# Substitutions in a minibinder against a Bacteroidota thioredoxin domain-containing protein

The target was a thioredoxin domain-containing protein from Bacteroidota.

Target sequence: MKTVKSIFTSMILALMVSASVMAQSEPKVVAVVNKADWCPVCQANGERAMAAFMNNNKDGAIKFVANDLTSTETRDKSAEELKSVGLEQAAGKVQGTGLVSFYNPKTKTLLNQISVASSDAELVAAMLTAKKEIK

Starting binder sequence: MDEKEFYRFFKLYLYEMRESYEKFKRAFADDPEKSKMLEEFFYNLQQFYDYVENNEEFDSNAYLFFSDVMDMFQYFRRKYEEKKKQ

Structure prediction before any mutation:
Amino acid sequence: MKTVKSIFTSMILALMVSASVMAQSEPKVVAVVNKADWCPVCQANGERAMAAFMNNNKDGAIKFVANDLTSTETRDKSAEELKSVGLEQAAGKVQGTGLVSFYNPKTKTLLNQISVASSDAELVAAMLTAKKEIK
Amino acid sequence: MDEKEFYRFFKLYLYEMRESYEKFKRAFADDPEKSKMLEEFFYNLQQFYDYVENNEEFDSNAYLFFSDVMDMFQYFRRKYEEKKKQ
Repeated sequence: MKTVKSIFTSMILALMVSASVMAQSEPKVVAVVNKADWCPVCQANGERAMAAFMNNNKDGAIKFVANDLTSTETRDKSAEELKSVGLEQAAGKVQGTGLVSFYNPKTKTLLNQISVASSDAELVAAMLTAKKEIK
Repeated sequence: MDEKEFYRFFKLYLYEMRESYEKFKRAFADDPEKSKMLEEFFYNLQQFYDYVENNEEFDSNAYLFFSDVMDMFQYFRRKYEEKKKQ
């Protein structure tokens, strides 16, 4: 009796956790952040820009992916993460550091772009524009 | 500066960047992180040269690509000058 009830309770909890993970929606937008240690725009603005994005992404609708172009090693590691979200080829066509590119992850299409040098208000507006463009 | 003058200027500057790369490579030979960054700089310099040679149209990607190559060059020029002061 006691052992059977404990096993049943554990199986229900495991199923509920799995259902919660499976029920969690995919991010609506993937934002690719092109950055590098040699990029002066990145050094001046990167922390501010990311703070503005994170403070305005409480719903988790946008997944941020770093594309670190500092070295061959960091670029290759970033390419693997981009591949895992299906954006390796689309993001590989974009030139420029200090640039954030917003993609529809299902269609691989570019929704919007903005420089990290933009004001916090402009950065947030770019997020909202990207979220509106996705249906 | 128009597109053709821009590309002509870059091609002349490319020689100077290649000479500076050899100087930077020697100066940072004992710094593994900067050596990896220098390999990426040289790779991008070669890729941009090939891009310019194979494309006759000016576009925003060419400008952004050149901007990144210039940022890498200026980064290493600055680090080189800082190292000389030590």

All structures and outcomes described here were predicted computationally, and none was tested by experiment.

1. E40T+D71S ranked far lower than the starting design, which remained the current lead. In the binder's second helix, Glu40 had rested against target Ser71, hydrogen-bonded to Thr72 and formed a salt bridge with Arg75. In its third helix, Asp71 had lain against target Trp38 and Pro40. The mutant could not be placed reliably on the target, and the effects of removing the two carboxylates could not be separated.

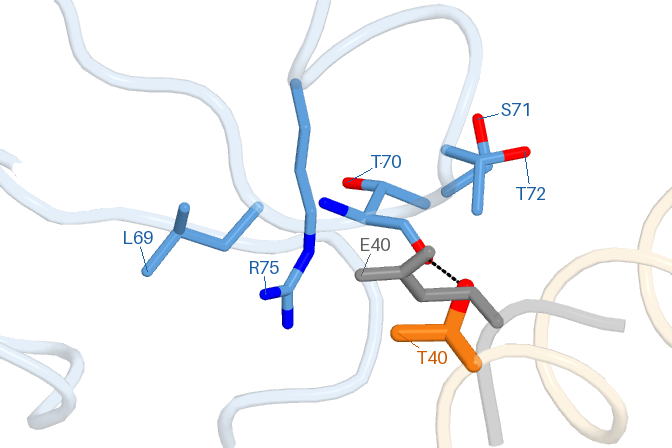
E40T near target Ser71, Thr72 and Arg75, with the old side chain in gray, the new one in orange and target residues in blue. Dashes in these pictures mark polar contacts in a single prediction; the text follows the consensus of the predictions, so the two can differ.

2. E40D was predicted to be strongly deleterious. Asp40 kept the contact with target Ser71, a hydrogen bond to Thr72 and the salt bridge with Arg75, but lost the bond to the Thr72 backbone. Aspartate is one methylene shorter than glutamate, so the result suggested that charge alone was not enough and that reach also mattered.

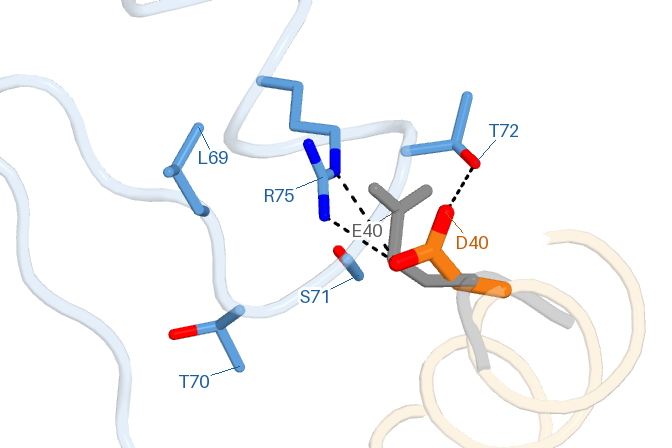
E40D beside target Thr70, Ser71, Thr72 and Arg75.

3. F65E was expected to reduce affinity sharply. The ring of Phe65, in the binder's third helix, had leaned on target Gln95, and the mutant had no dependable binding pose. Glutamate probably made a poor replacement because it offered less packing surface and carried a charge that is costly to shield from water.

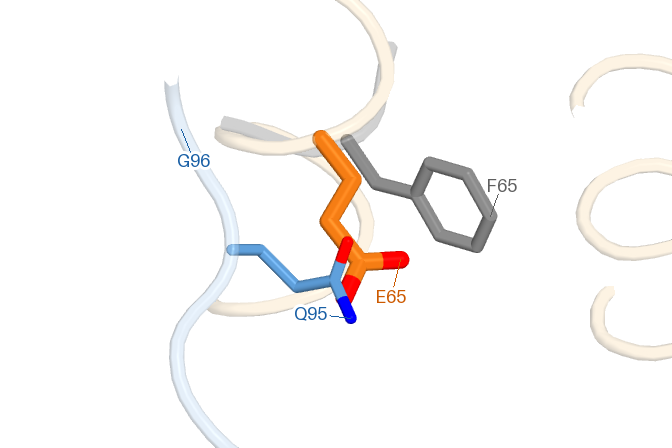
F65E overlaid on the earlier design's pose, with target Gln95 and Gly96.

4. S60R ranked higher and became the current lead. Ser60, in the binder's third helix, had made no consistent contact with the target, whereas Arg60 hydrogen-bonded to target Gln113. Binder Glu40 also gained packing against target Arg75. The long arginine side chain, tipped with hydrogen-bond donors, plausibly extended the interface to a partner that serine could not reach.

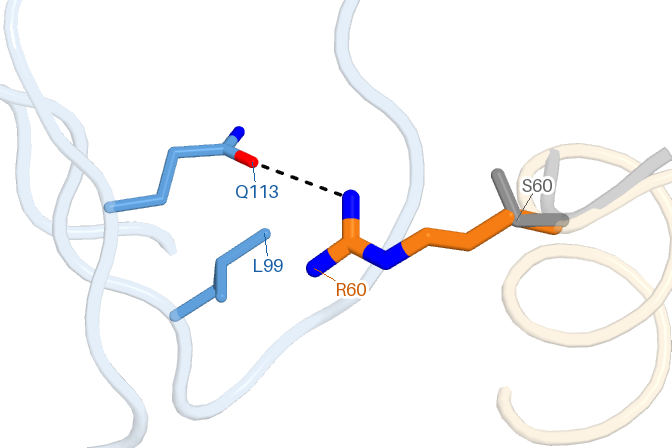
S60R with target Leu99 and Gln113.

5. For K36V+N61W, the predicted effect was strongly deleterious. Lys36 in the binder's second helix had formed a salt bridge with target Glu73, and Asn61 in its third had sat against target Gln95. No reliable complex emerged for the mutant. Valine could not supply the charge and tryptophan may have been too bulky, but either change could have been responsible.

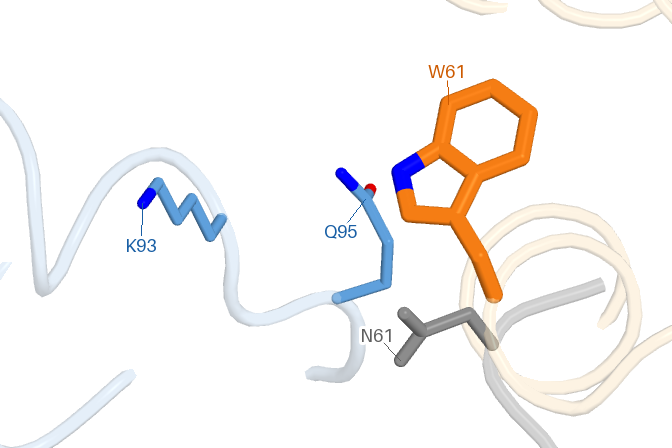
N61W superimposed on the earlier design's pose, near target Lys93 and Gln95.

6. D71N was predicted to be neutral and was not adopted. Binder Asn71 lay against target Trp38 and Pro40 as aspartate had, although binder Glu40 lost a hydrogen bond to target Thr72. The amide and the acid are close in shape, so this contact appeared not to need a negative charge.

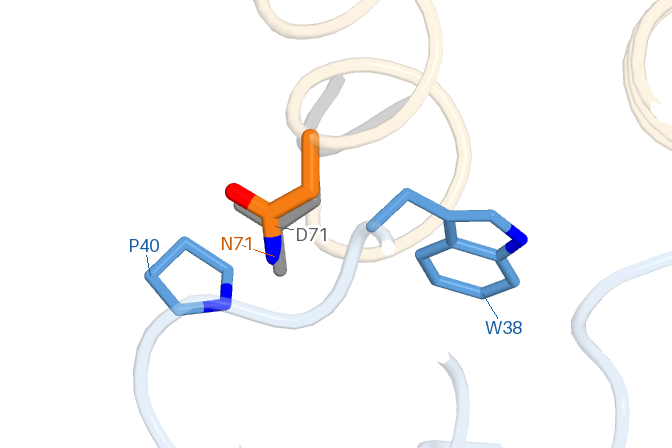
D71N next to target Trp38 and Pro40.

7. K23F+D71N was expected to enhance affinity, and both substitutions joined S60R in the current lead. Position 23, in the binder's first helix, had no lasting target contact as lysine or phenylalanine, and Asn71 stayed against target Trp38 and Pro40. Elsewhere, binder Leu64 gained contact with target Gly96, binder Asp68 traded packing against target Thr97 for a hydrogen bond to Gln95, and binder Asn61 lost its packing on that glutamine. Because D71N alone had been neutral, the gain seemed to require K23F, perhaps through an indirect effect on the binder's helices.

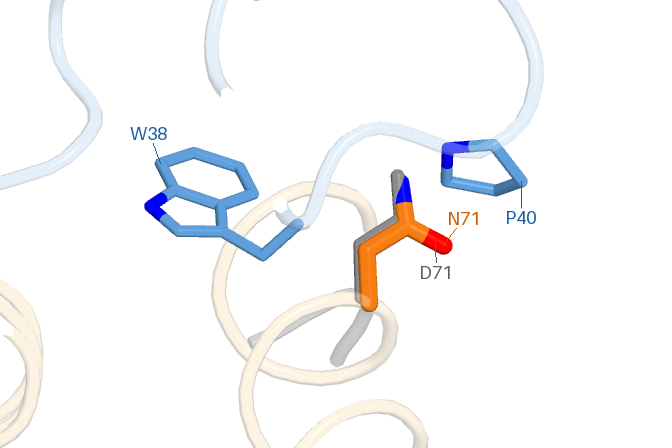
The D71N substitution of the double mutant, with target Trp38 and Pro40.

8. E39D was predicted to be beneficial and was carried forward in the current lead. This residue of the binder's second helix only grazed target Thr72, both before and after. The substitution shortened the side chain while keeping its charge, and the contacts did not explain the gain.

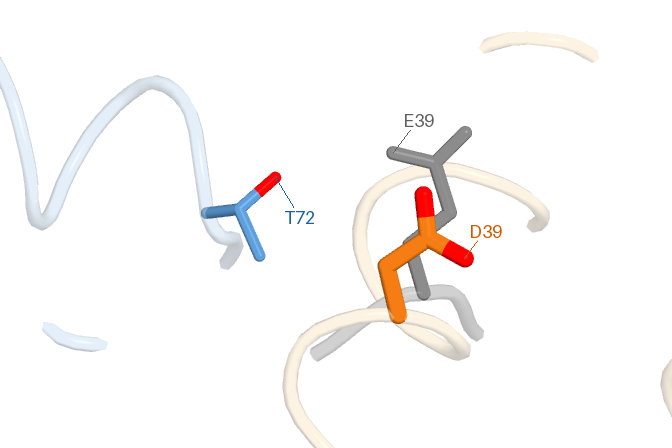
E39D beside target Thr72.

9. K36S+L64E ranked far below the current lead. Binder Ser36 gave up the packing and salt bridge that lysine had made with target Glu73, and merely brushed Ser71 and Thr72. In the binder's third helix, Glu64 still met target Gln95 and Gly96 but lost leucine's hydrophobic contact with Leu99. Binder Glu40 regained a hydrogen bond to target Thr72, which evidently did not compensate. This mutant alone could not show which substitution mattered more.

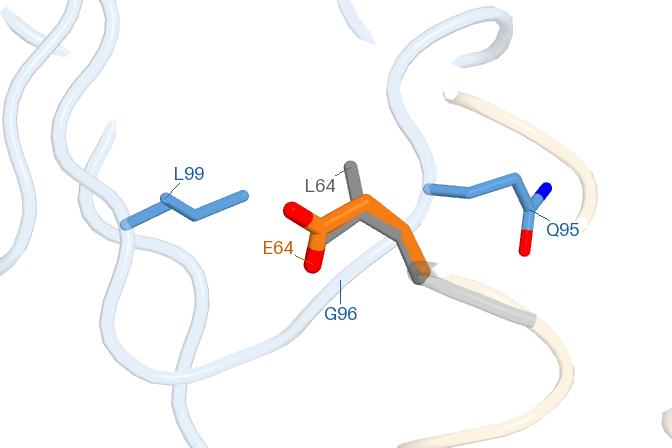
L64E with target Gln95, Gly96 and Leu99.

10. A large reduction in affinity was expected for N61D+M72L. Binder Asn61 had been in only marginal contact with target Gln95, while Met72, also in the third helix, had packed against target Trp38. The mutant combined a new charge with a branched side chain, and its position on the target was too uncertain to assign the loss to either.

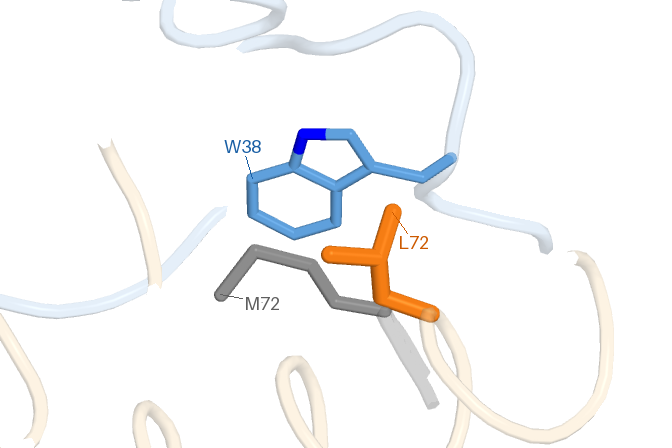
M72L overlaid on the earlier design's pose, beside target Trp38.

11. M72A was predicted to be highly deleterious. No trustworthy pose was found once the binder's methionine had been cut back to a methyl group. Alanine was probably too small to cover the indole ring of target Trp38, a surface well suited to methionine's flexible chain and polarizable sulfur.

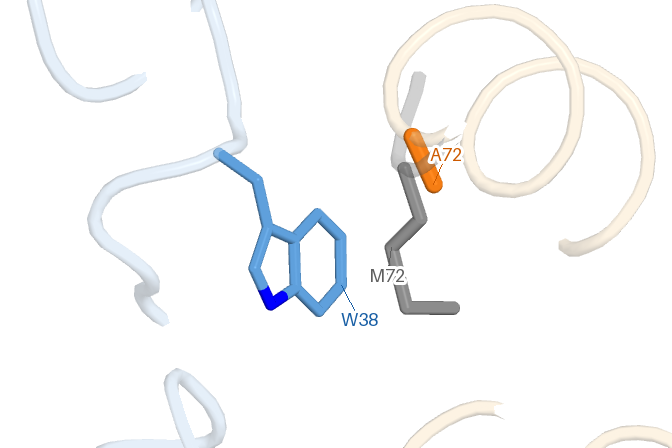
M72A placed on the earlier design's pose, with target Trp38.

12. With E40F, the design ranked much lower. Binder Phe40 spread across target Leu69, Thr70, Ser71, Thr72 and Arg75, but could not form glutamate's salt bridge with Arg75. Binder Tyr43 also lost its contact with that arginine, and binder Asp68 its hydrogen bond to target Gln95, although Asn61 and Asp68 recovered packing on target Gln95 and Thr97, respectively. Broader contact apparently could not replace polar pairing on this largely polar patch.

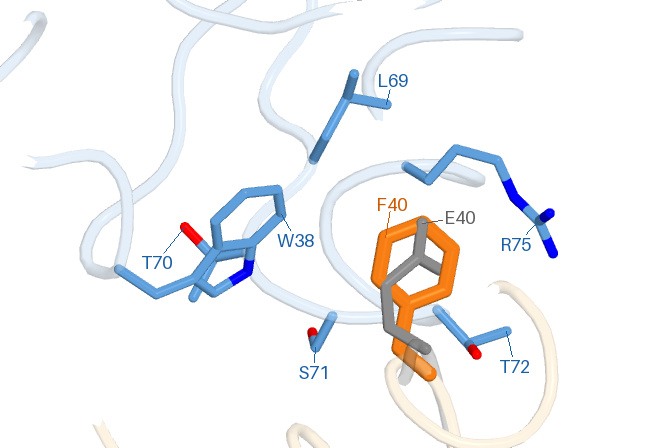
E40F among target Trp38, Leu69, Thr70, Ser71, Thr72 and Arg75.

13. M72L on its own was expected to reduce affinity greatly. Binder Leu72 still touched target Trp38, while binder Glu40 lost its packing against target Arg75. These modest changes did not fully explain so large a drop, though branched leucine may have fitted the ring less well than methionine. M72L was thus sufficient for a loss like that of mutant 10, leaving the effect of N61D unknown.

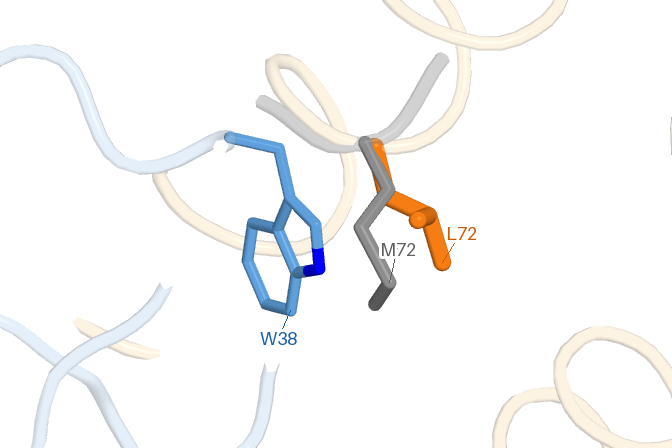
M72L next to target Trp38.

14. L64E alone ranked far lower than the current lead. Binder Leu64 had nestled against target Gln95, Gly96 and Leu99, and with glutamate there the binder could not be positioned with confidence. Together with mutant 9, this suggested that a charged group was poorly suited to the nonpolar surface of target Leu99.

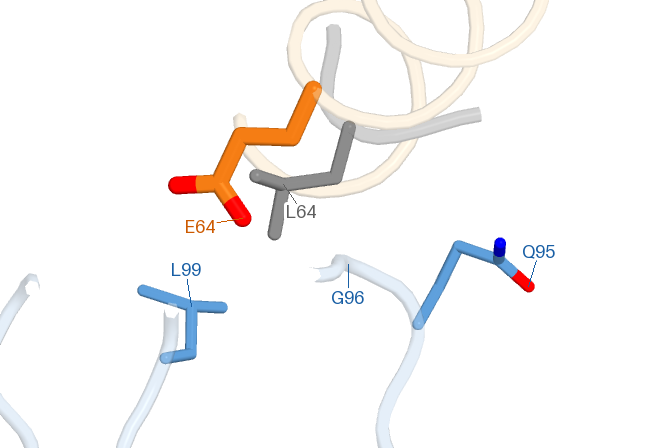
L64E superimposed on the earlier design's pose, with target Gln95, Gly96 and Leu99.

15. The pair L64A+D68S was predicted to be severely deleterious. Asp68, in the binder's third helix, had packed against target Trp38 and Gly96 and hydrogen-bonded to Gln95, Thr97 and the backbone of Gly96 and Thr97. The mutant gave no reliable pose. Serine was unlikely to sustain that network, and alanine at binder position 64 was unlikely to reach target Leu99, but neither substitution was tested alone.

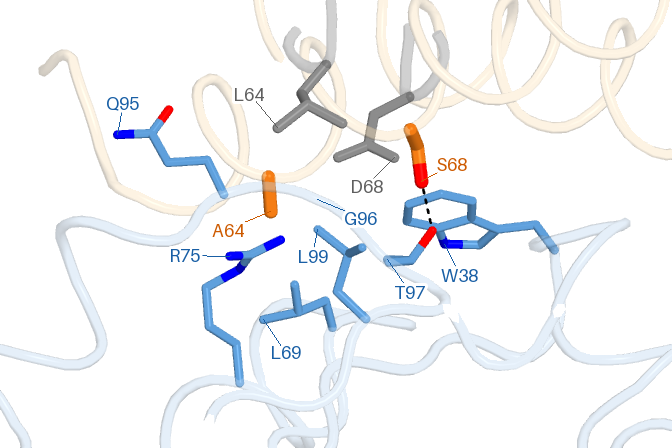
D68S and L64A with target Trp38, Gln95, Gly96, Thr97 and Leu99.

16. N61L was expected to cause a steep reduction in affinity. Binder Asn61 had only skimmed target Gln95 in the current lead, yet the leucine mutant had no well-defined place on the target. So slight a contact did not account for the result. A small polar residue may have suited this part of the third helix better than a hydrophobic one.

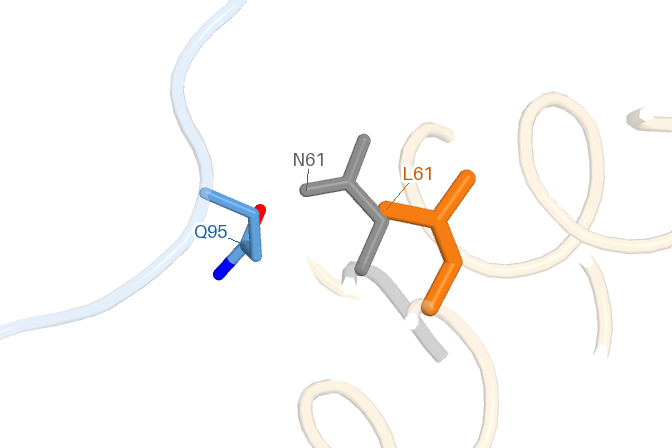
N61L overlaid on the earlier design's pose, near target Gln95.

17. K36S ranked about level with the current lead, which kept Lys36. Binder Ser36 lost the packing and salt bridge with target Glu73 and made only glancing contact with Ser71, Thr72 and Glu73. The salt bridge therefore seemed dispensable, as ion pairs exposed to water often are. With mutant 14, this pointed to L64E as the source of the loss in mutant 9.

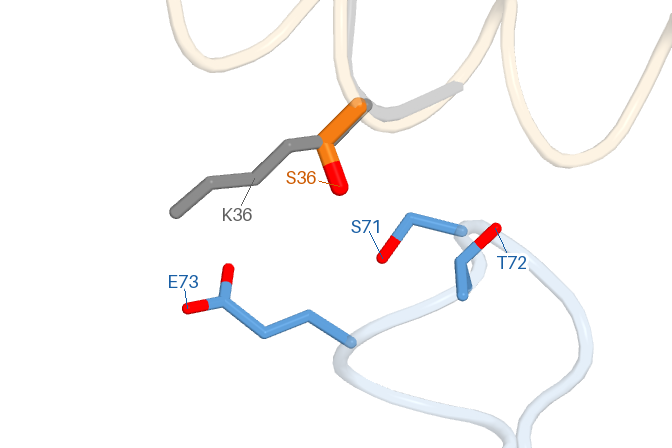
K36S beside target Ser71, Thr72 and Glu73.

18. The prediction for M72F was strongly deleterious. Phenylalanine replaced the binder methionine that had rested on target Trp38, and no credible pose remained. Aromatic rings can pack well together, but this one may have been too wide and rigid for the space. Smaller, branched and aromatic replacements had now all ranked far lower, suggesting a need for methionine's particular shape.

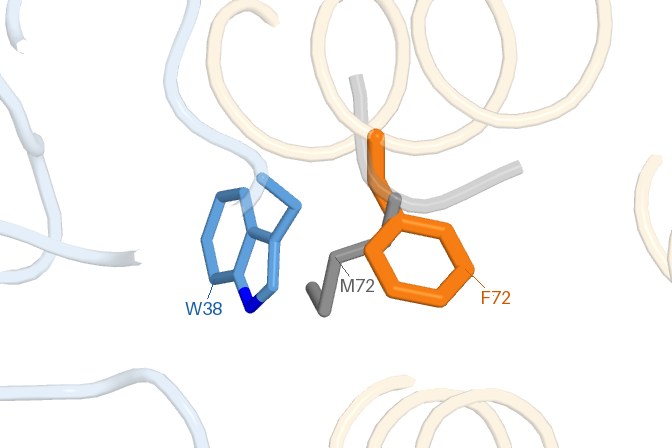
M72F with target Trp38.

19. M37L ranked much lower than the current lead. Met37, in the binder's second helix, had lain against target Thr70, whereas Leu37 met Ser71 and the binder shifted on the target. Binder Lys36 lost its contacts with target Glu73, and binder Glu40 lost its packing on Thr70 while gaining a hydrogen bond to the Thr72 backbone. Binder Asn61 gained packing on target Gln95 and a bond to the Lys93 backbone. Leucine's branching may have pushed the helix into a less favorable position.

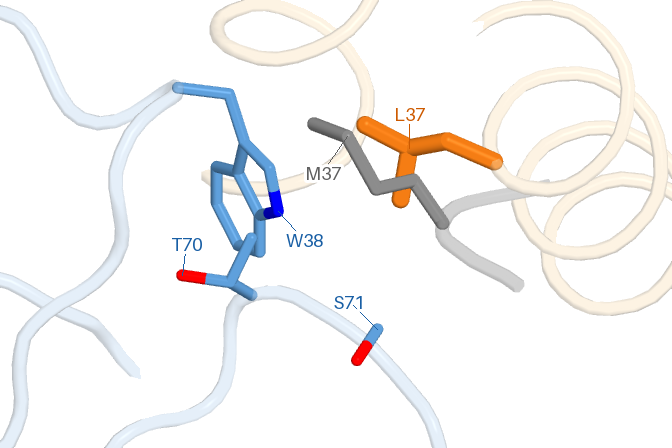
M37L near target Trp38, Thr70 and Ser71.

The best design overall was mutant 8, which carried K23F+E39D+S60R+D71N. It ranked far higher than the starting design, and its interface was predicted with confidence.

Final binder sequence: MDEKEFYRFFKLYLYEMRESYEFFKRAFADDPEKSKMLDEFFYNLQQFYDYVENNEEFDRNAYLFFSDVMNMFQYFRRKYEEKKKQ

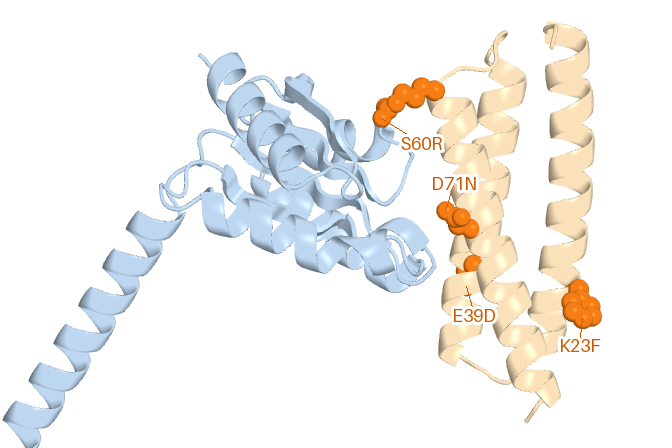
The whole final complex, with the target in pale blue, the binder in pale orange and the side chains that differ from the start as orange spheres.

The predictions favored a binder that met this target with two helices. On the third helix, they favored flexible Met72 against target Trp38, hydrophobic Leu64 against Gln95, Gly96 and Leu99, aromatic Phe65 against Gln95, and the long donor Arg60 reaching Gln113. Binder Asp68 supplied a carboxylate for hydrogen bonds to the target loop from Gln95 to Thr97, although its contribution was never isolated. On the second helix, they favored Glu40, with both the charge and the length to engage target Arg75 and its neighbors, and unbranched Met37 against target Thr70. Binder Tyr43, Asn44 and Tyr75 also made contacts but were not varied.

Binder position 36 accepted serine as well as lysine, and position 71 accepted asparagine as well as aspartate. Phe23, tested only alongside Asn71, and Asp39 were favored despite little or no target contact. The predictions argued against negative charge at binder positions 64 and 65, a shorter or aromatic residue at 40, leucine at 37 or 61, and alanine, leucine or phenylalanine at 72. At the closely fitted positions, even a conservative substitution was expected to cost much of the affinity.